The starting design is a helical minibinder of 78 residues, and modelling finds no dependable way to seat it on its target, the small subunit of a bacterial acetolactate synthase. Every structure here is modelled, and every verdict on binding is a prediction drawn from the modelled interface, not a measurement.

Target sequence: MEVKRHTIKLVVNNKPDVLARIAGVFSARGFNIESISANVTMDPNVTKIRIVTMGDTSTVTKIQNQLKKLVDVLSVSHVRESKQGQREMILMQVKLTDKNRNDVMKAIDELQCKIVTRKSDYCILEATGSEEELEILVQRFDSLGIEDLSRSGVVAL

Starting design: GESREERVRRLMMEMARVAEELARHYRKSFSPREIEELFEEEFERLAEEFGLEDDPSIKEIAKQLALPYLRRAIAAAS

The predicted pose of the binder on its target:
């Protein structure tokens, strides 16, 4: 069986006990969580949780089935990585010098970044995209001088 | 010993109580930013006390799930 990266989306009632129960399912199977995020929904009592884990498909399916049985877990689904609704936001602080200014401004325009802050010696840029799109963007600005970088993690529907 | 699942449950229950306590002091003693900072500081203290520093992934999601408790408590107190 082939080990793959799987993304599991949970929709939960965000009561204090629910995280402990989710953690119990993963703990019982010795699964490593590579990343996890929580996002609010339009209902303030309901939260979407995304879990990225490595495993074979049969083991991940068993985890999904166990999660579906938990109190306060409203739905469990496998997230399709390349589909609509998967976005990530990035903030970058990029150095501005007399030598690189035109190249930085050209990159901002070509990659359609939003300028959040502009100073004489740096700017702060915001961009949103898929993991692949943001990797290209970071590589472009890395050659120009990234001073600081923060990523939100993936938000998905 | 207490399992990780039980420690997580205790942490989340305590953060719900902290949210309600802080919400009672909202507008009297603290700005919205100050209350959020106090809530996060208490989260870090309790997460360490309950032994969750050894599992940063679980600690991080617990923090993300607890933050709405504060916002709900403030809204209910308004």
């Amino acid at each position: 069986m082939e080990v793959k990266r799987h993304t599991i989306k949970l929709v939960v009632n965000n009561k204090p006990d629910v995280l402990a129960r989710i953690a119990g399912v993963f703990s019982a199977r010795g699964f490593n969580i590579e990343s996890i995020s929580a996002n609010v929904t339009m209902d303030p009592n309901v939260t979407k949780i995304r879990i990225v884990t490595m495993g074979d498909t049969s083991t991940v399916t068993k985890i999904q089935n166990q999660l579906k049985k938990l109190v306060d877990v409203l739905s469990v689904s496998h997230v399709r990585e390349s589909k609509q609704g998967q976005r990530e936001m990035i903030l970058m602080q990029v150095k501005l010098t007399d030598k690189n200014r035109n190249d930085v401004m050209k990159a901002i325009d070509e990659l359609q970044c939003k300028i959040v802050t502009r100073k004489s010696d740096y700017c702060i840029l915001e961009a949103t995209g898929s993991e692949e799109e943001l990797e290209i963007l970071v590589q472009r600005f890395d050659s120009l001088g990234i001073e600081d970088l923060s990523r939100s993690g993936v938000v998905a529907l | 010993g207490e399992s990780r699942e039980e420690r997580v449950r205790r942490l989340m229950m305590e953060m719900a109580r902290v949210a309600e306590e802080l919400a009672r002091h909202y507008r009297k003693s603290f700005s919205p930013r100050e209350i959020e900072e106090l809530f996060e500081e208490e989260f870090e203290r309790l997460a360490e006390e309950f032994g969750l520093e050894d599992d940063p992934s679980i600690k991080e999601i617990a923090k993300q799930l607890a933050l709405p408790y504060l916002r709900r408590a403030i809204a209910a107190a308004s």

Each trial alters the working design, the best one so far.

## Trial 1: V8A/R9E

What comes of shrinking a valine and reversing a charge in the binder's first helix? V8A/R9E is predicted to diminish binding. Neither design docks reliably, so contacts cannot say why.

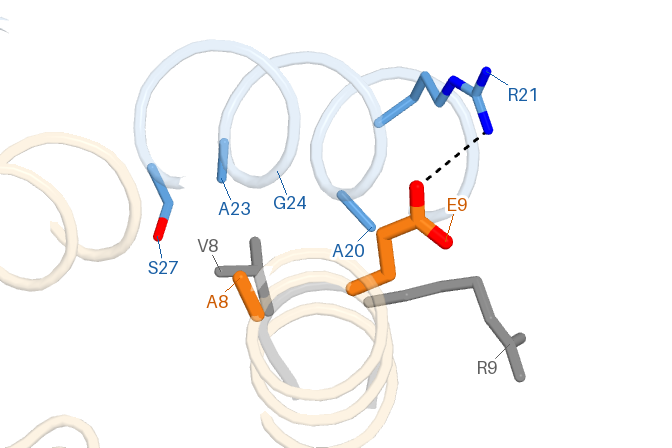
V8A/R9E near target A20, R21 and S27, with old side chains gray, new ones orange and target residues blue. Each close-up shows one of several predicted models, with close polar atoms joined by dashes; a bond that most other predictions lack is treated as absent in the text.

## Trial 2: E5Q/V8A

What if V8A comes with a neutral glutamine in place of the binder's E5? E5Q/V8A scores below the starting design. Placement stays uncertain, and neither substitution can be singled out.

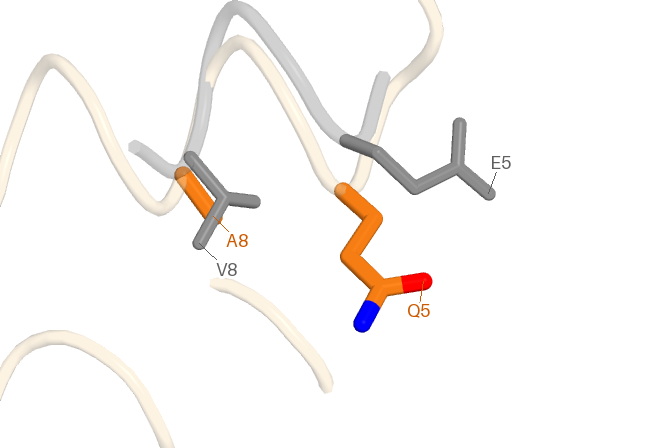
E5Q/V8A, with no target residue close enough to draw.

## Trial 3: I61L

Does moving a side-chain branch in the third helix matter? I61L is disfavored by the calculation. The position stays hydrophobic, and there is no settled interface to explain the difference.

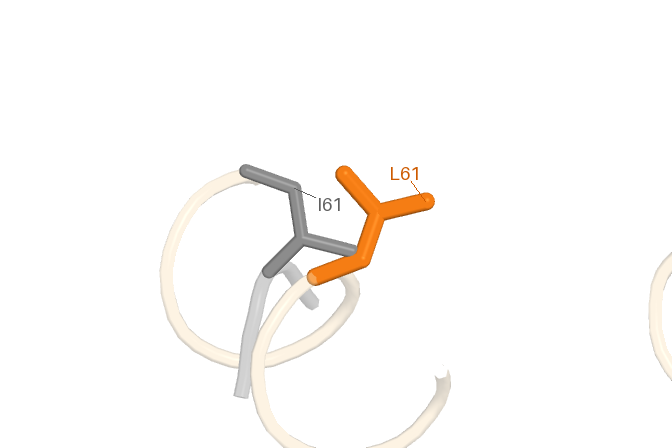
I61L, with no target residue within drawing range.

## Trial 4: E5R/P68K

How does added positive charge in the first and third helices fare? With E5R/P68K, predicted binding is weaker. The binder still finds no definite site, and the starting design stays.

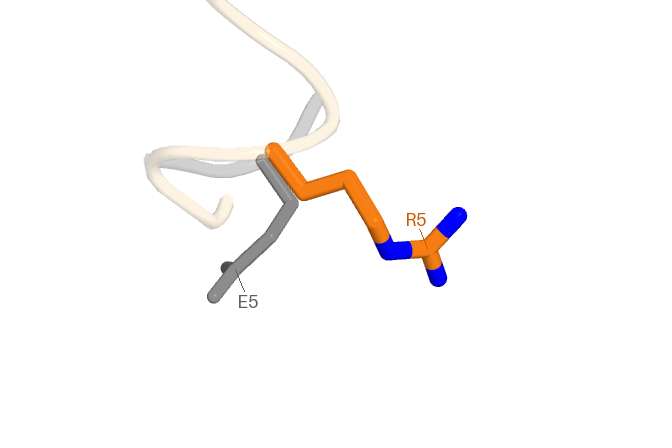
The E5R substitution, with no target residue near enough to show.

## Trial 5: A62M

What does a longer hydrophobic side chain do in the third helix? A62M is expected to enhance affinity greatly and becomes the working design. The binder now docks convincingly, with its I61 and L65 against hydrophobic target residues. M62 itself only grazes target A23, too little to explain the gain, so it may act by supporting the binder's helices.

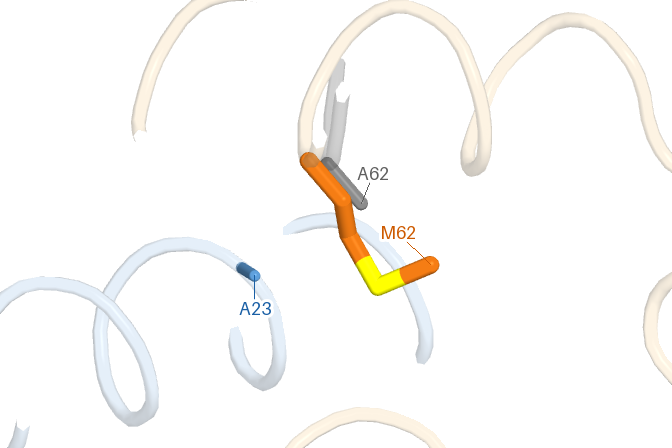
A62M beside target A23.

## Trial 6: I61K/L65I

What happens when those two third-helix residues become lysine and isoleucine? I61K/L65I scores far below the working design, and the docking becomes unreliable. Binder I61 lay against target F26, I33 and I36, and L65 against I22, A23, I36 and I49. A charge probably suits this oily surface poorly, though isoleucine's different shape may also contribute.

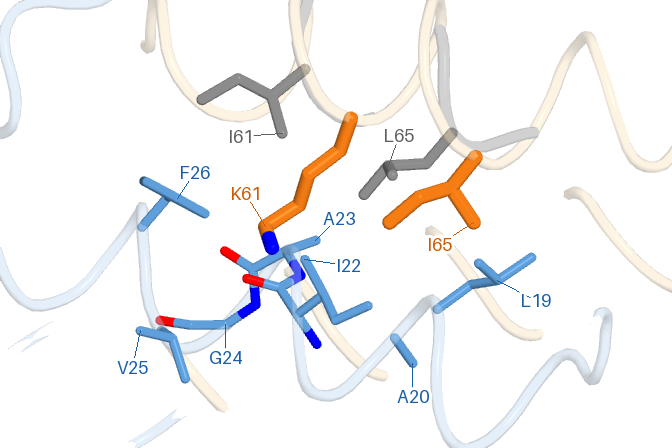
I61K/L65I with target L19, I22, A23 and F26.

## Trial 7: E5R

How does E5R behave alone? It is predicted to diminish binding sharply. Binder E5 rested on target G24, and with arginine the complex has no trustworthy arrangement. That modest contact does not account for so large a drop.

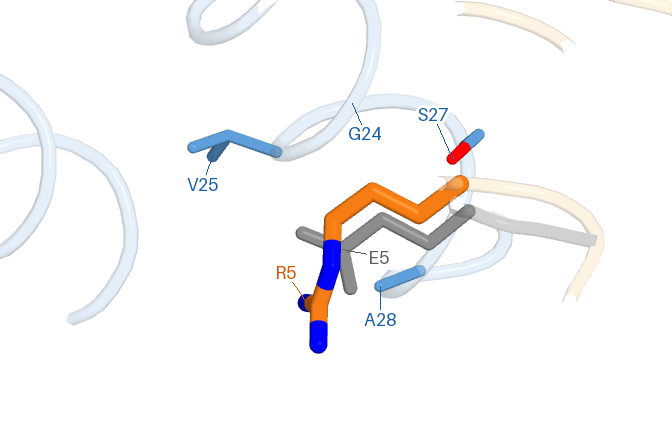
E5R near target G24, V25 and S27.

## Trial 8: R4K/I58A

What follows from exchanging one basic residue for another while trimming an isoleucine? R4K/I58A is strongly disfavored by the calculation, and the binder loses its defined placement. Its R4 only brushed target S27, while I58 pressed against it. Removing the isoleucine's bulk is a plausible cause, but the pair is not separated.

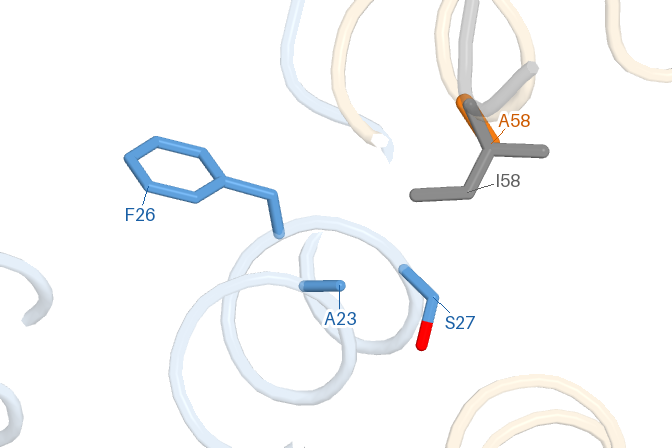
The I58A substitution near target A23, F26 and S27.

## Trial 9: E60Q/I61K

Does I61K fare differently beside a neutral glutamine? Predicted binding is again much weaker with E60Q/I61K, and no clear docking survives. Binder E60 only skimmed target I36, whereas I61 covered F26, I33 and I36. Both lysine variants falter, suggesting that this patch prefers a nonpolar partner, although neither tests I61K alone.

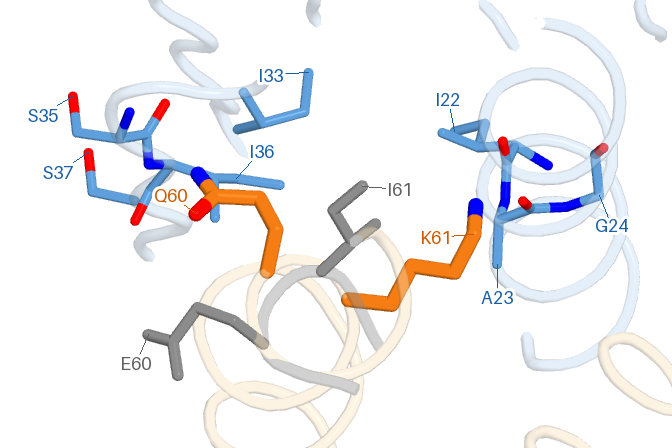
E60Q/I61K near target I33, S35 and I36.

## Trial 10: E5G/Y69E

What about glycine in the first helix and glutamate in the third? E5G/Y69E is expected to reduce affinity substantially. Binder E5 met target G24 and Y69 lay against P16, but the variant cannot be placed with confidence. Glycine can loosen a helix, and glutamate lacks a ring to set against proline, so either may be responsible.

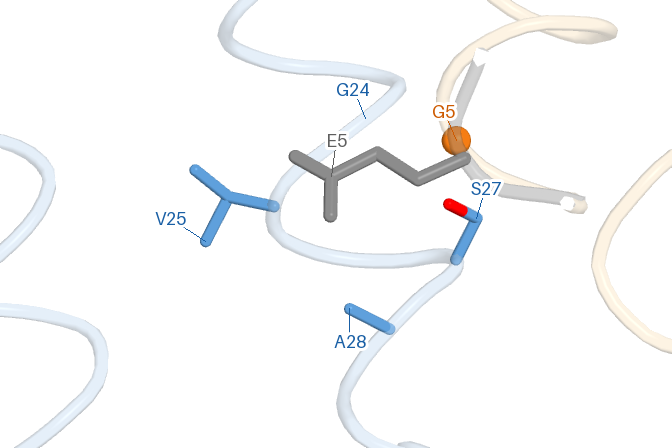
The E5G substitution near target G24, V25 and S27.

## Trial 11: R72K/A75W

How do lysine and tryptophan fare near the binder's C-terminus? R72K/A75W is predicted to boost binding, and both are carried forward. Binder K72 keeps the arginine's hydrogen bond to target N45 but gives up its packing against P44. W75, like the alanine before it, makes no consistent target contact here, so the gain goes unexplained.

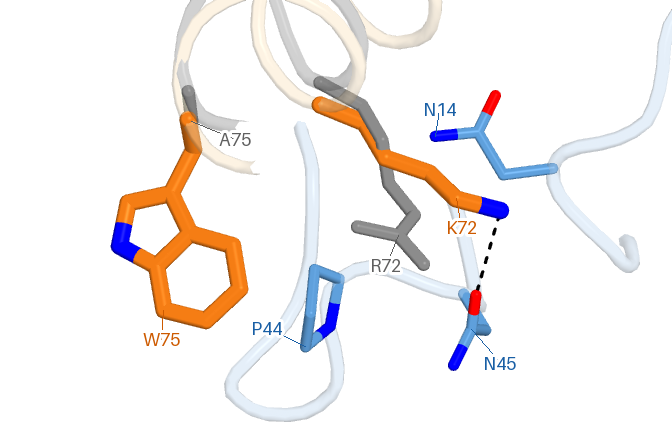
R72K/A75W with target N14, P44 and N45.

## Trial 12: R4H/K72M

What if two basic residues become histidine and methionine? R4H/K72M scores well below the working design. Binder H4 brushes target S27 just as arginine did, but M72 only grazes N14 and P44, and the hydrogen bond to N45 disappears. Binder M12 also comes away from target A23. The asparagine-bearing loops probably prefer a hydrogen-bond donor, though R4H may share the cost.

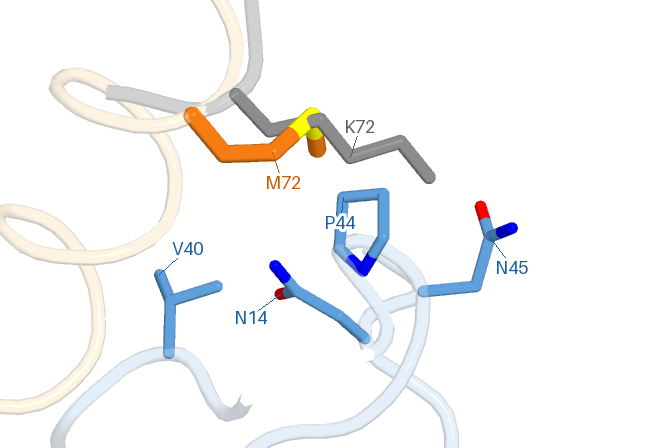
The K72M substitution with target N14, P44 and N45.

## Trial 13: R4Q/Y69M

What do glutamine at 4 and methionine at 69 bring? R4Q/Y69M is heavily disfavored by the calculation, and the docking turns uncertain. Binder R4 had slight contact with target S27, while Y69 lay against N14 and P16. A flexible chain may replace the flat ring poorly, but tyrosine is never changed alone.

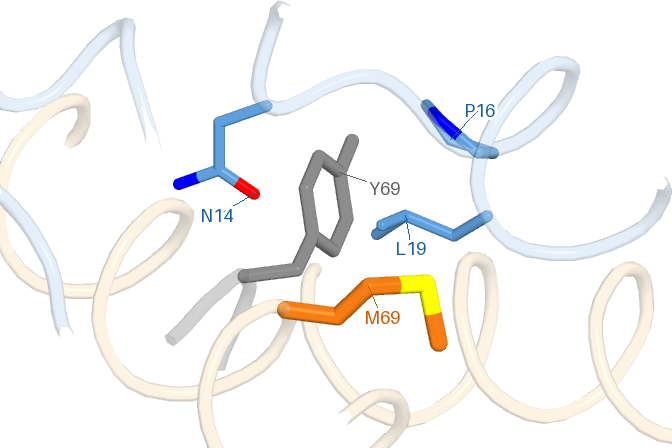
The Y69M substitution near target N14, P16 and L19.

## Trial 14: E5T/P68H

How does the binder respond to threonine at 5 and histidine at 68? E5T/P68H is expected to reduce affinity. Binder T5 stays on target G24 and adds a hydrogen bond to S27. Like proline, H68 packs against target A38 and T47, but it also reaches N39 and V40 and hydrogen-bonds to T47 and the A38 backbone.

Although the binder also gains contacts with target I33, it loses the backbone hydrogen bond from position 68 to N14, the bond from K72 to N45, and the packing of L65 on A23 and Y69 on N14. The bulkier histidine may shift the helix at a cost that the new contacts do not repay.

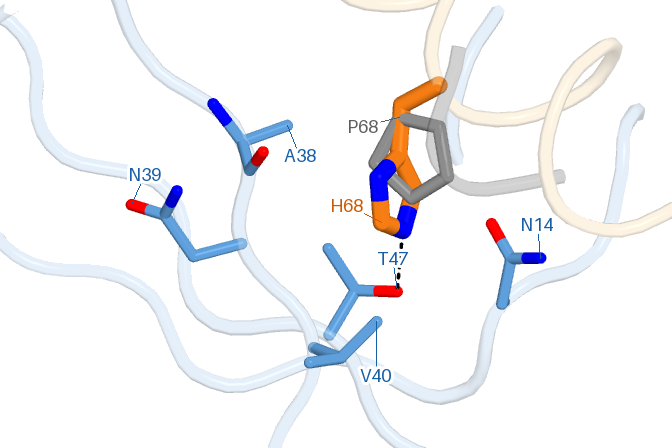
The P68H substitution with target N14, A38, V40 and T47.

## Trial 15: E5R/P68A

What happens when arginine at 5 is paired with alanine at 68? E5R/P68A is favored by the calculation and becomes the working design. Binder R5 rests on target G24, as glutamate did. A68 gives up packing against A38 and T47 but keeps the backbone hydrogen bond to N14. Elsewhere, binder S57 meets target N32 and hydrogen-bonds to the I33 backbone, E60 settles against I33, and Y69 leaves N14.

Alanine suits a helix better than proline and may let this one sit more comfortably. E5R alone fared badly in an earlier design, which points toward P68A without isolating it.

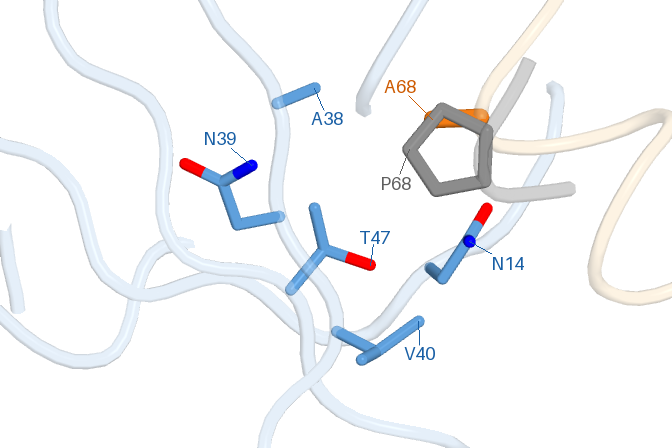
The P68A substitution with target N14, A38 and T47.

## Trial 16: R9F/E60N

Does replacing two charged residues with phenylalanine and asparagine matter? R9F/E60N leaves predicted binding about the same and is not kept. Binder F9 covers target A20 and R21 as arginine did, without a positive charge beside R21. N60, however, leaves target I33 and only skims I36. Binder I61 gains contact with A23, while S57 loses its packing on N32. These effects may cancel, or each may be small.

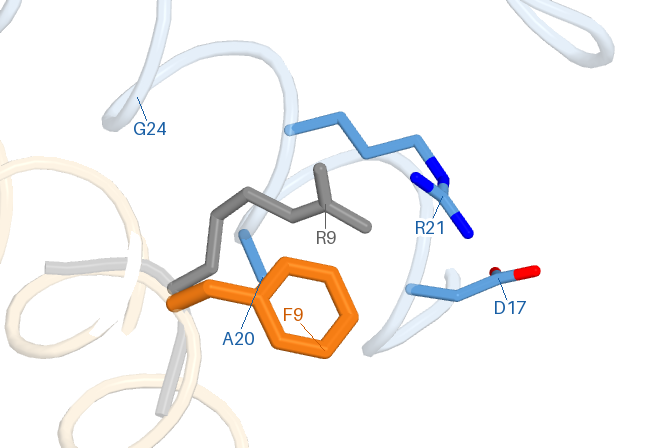
The R9F substitution with target D17, A20 and R21.

## What this target wants

The best design carries E5R/A62M/P68A/R72K/A75W. It docks with confidence, and its predicted binding is far stronger than that of the starting design.

Final design: GESRRERVRRLMMEMARVAEELARHYRKSFSPREIEELFEEEFERLAEEFGLEDDPSIKEIMKQLALAYLRKAIWAAS

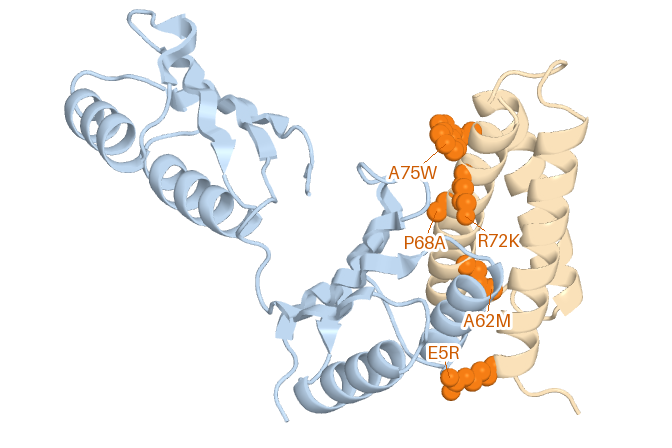
The final complex, with the target pale blue, the binder pale orange and the side chains changed from the start as orange spheres.

The predictions favor a hydrophobic center, with binder I58, I61 and L65 covering target L19, I22, A23, F26, I33, I36 and I49. Alongside, binder V8, M12 and M13 lie against the target helix running from P16 to S27. Methionine at 62 brings a large predicted gain, apparently indirectly.

At the edges, the calculations favor a ring at binder position 69 against target P16, a small helix-friendly residue at 68 with its backbone bonded to N14, and a donor such as lysine at 72 for N45. In the final model, binder W75 rests on target P44, while S57 and R4 hydrogen-bond to the backbones of I33 and S27. The preference at position 5 seems to depend on the rest of the design.

The predictions argue against charge at 61, trimming 58, lysine or histidine at 68, and losing the ring at 69 or the donor at 72. These cautions come from paired substitutions, so each remains an inference.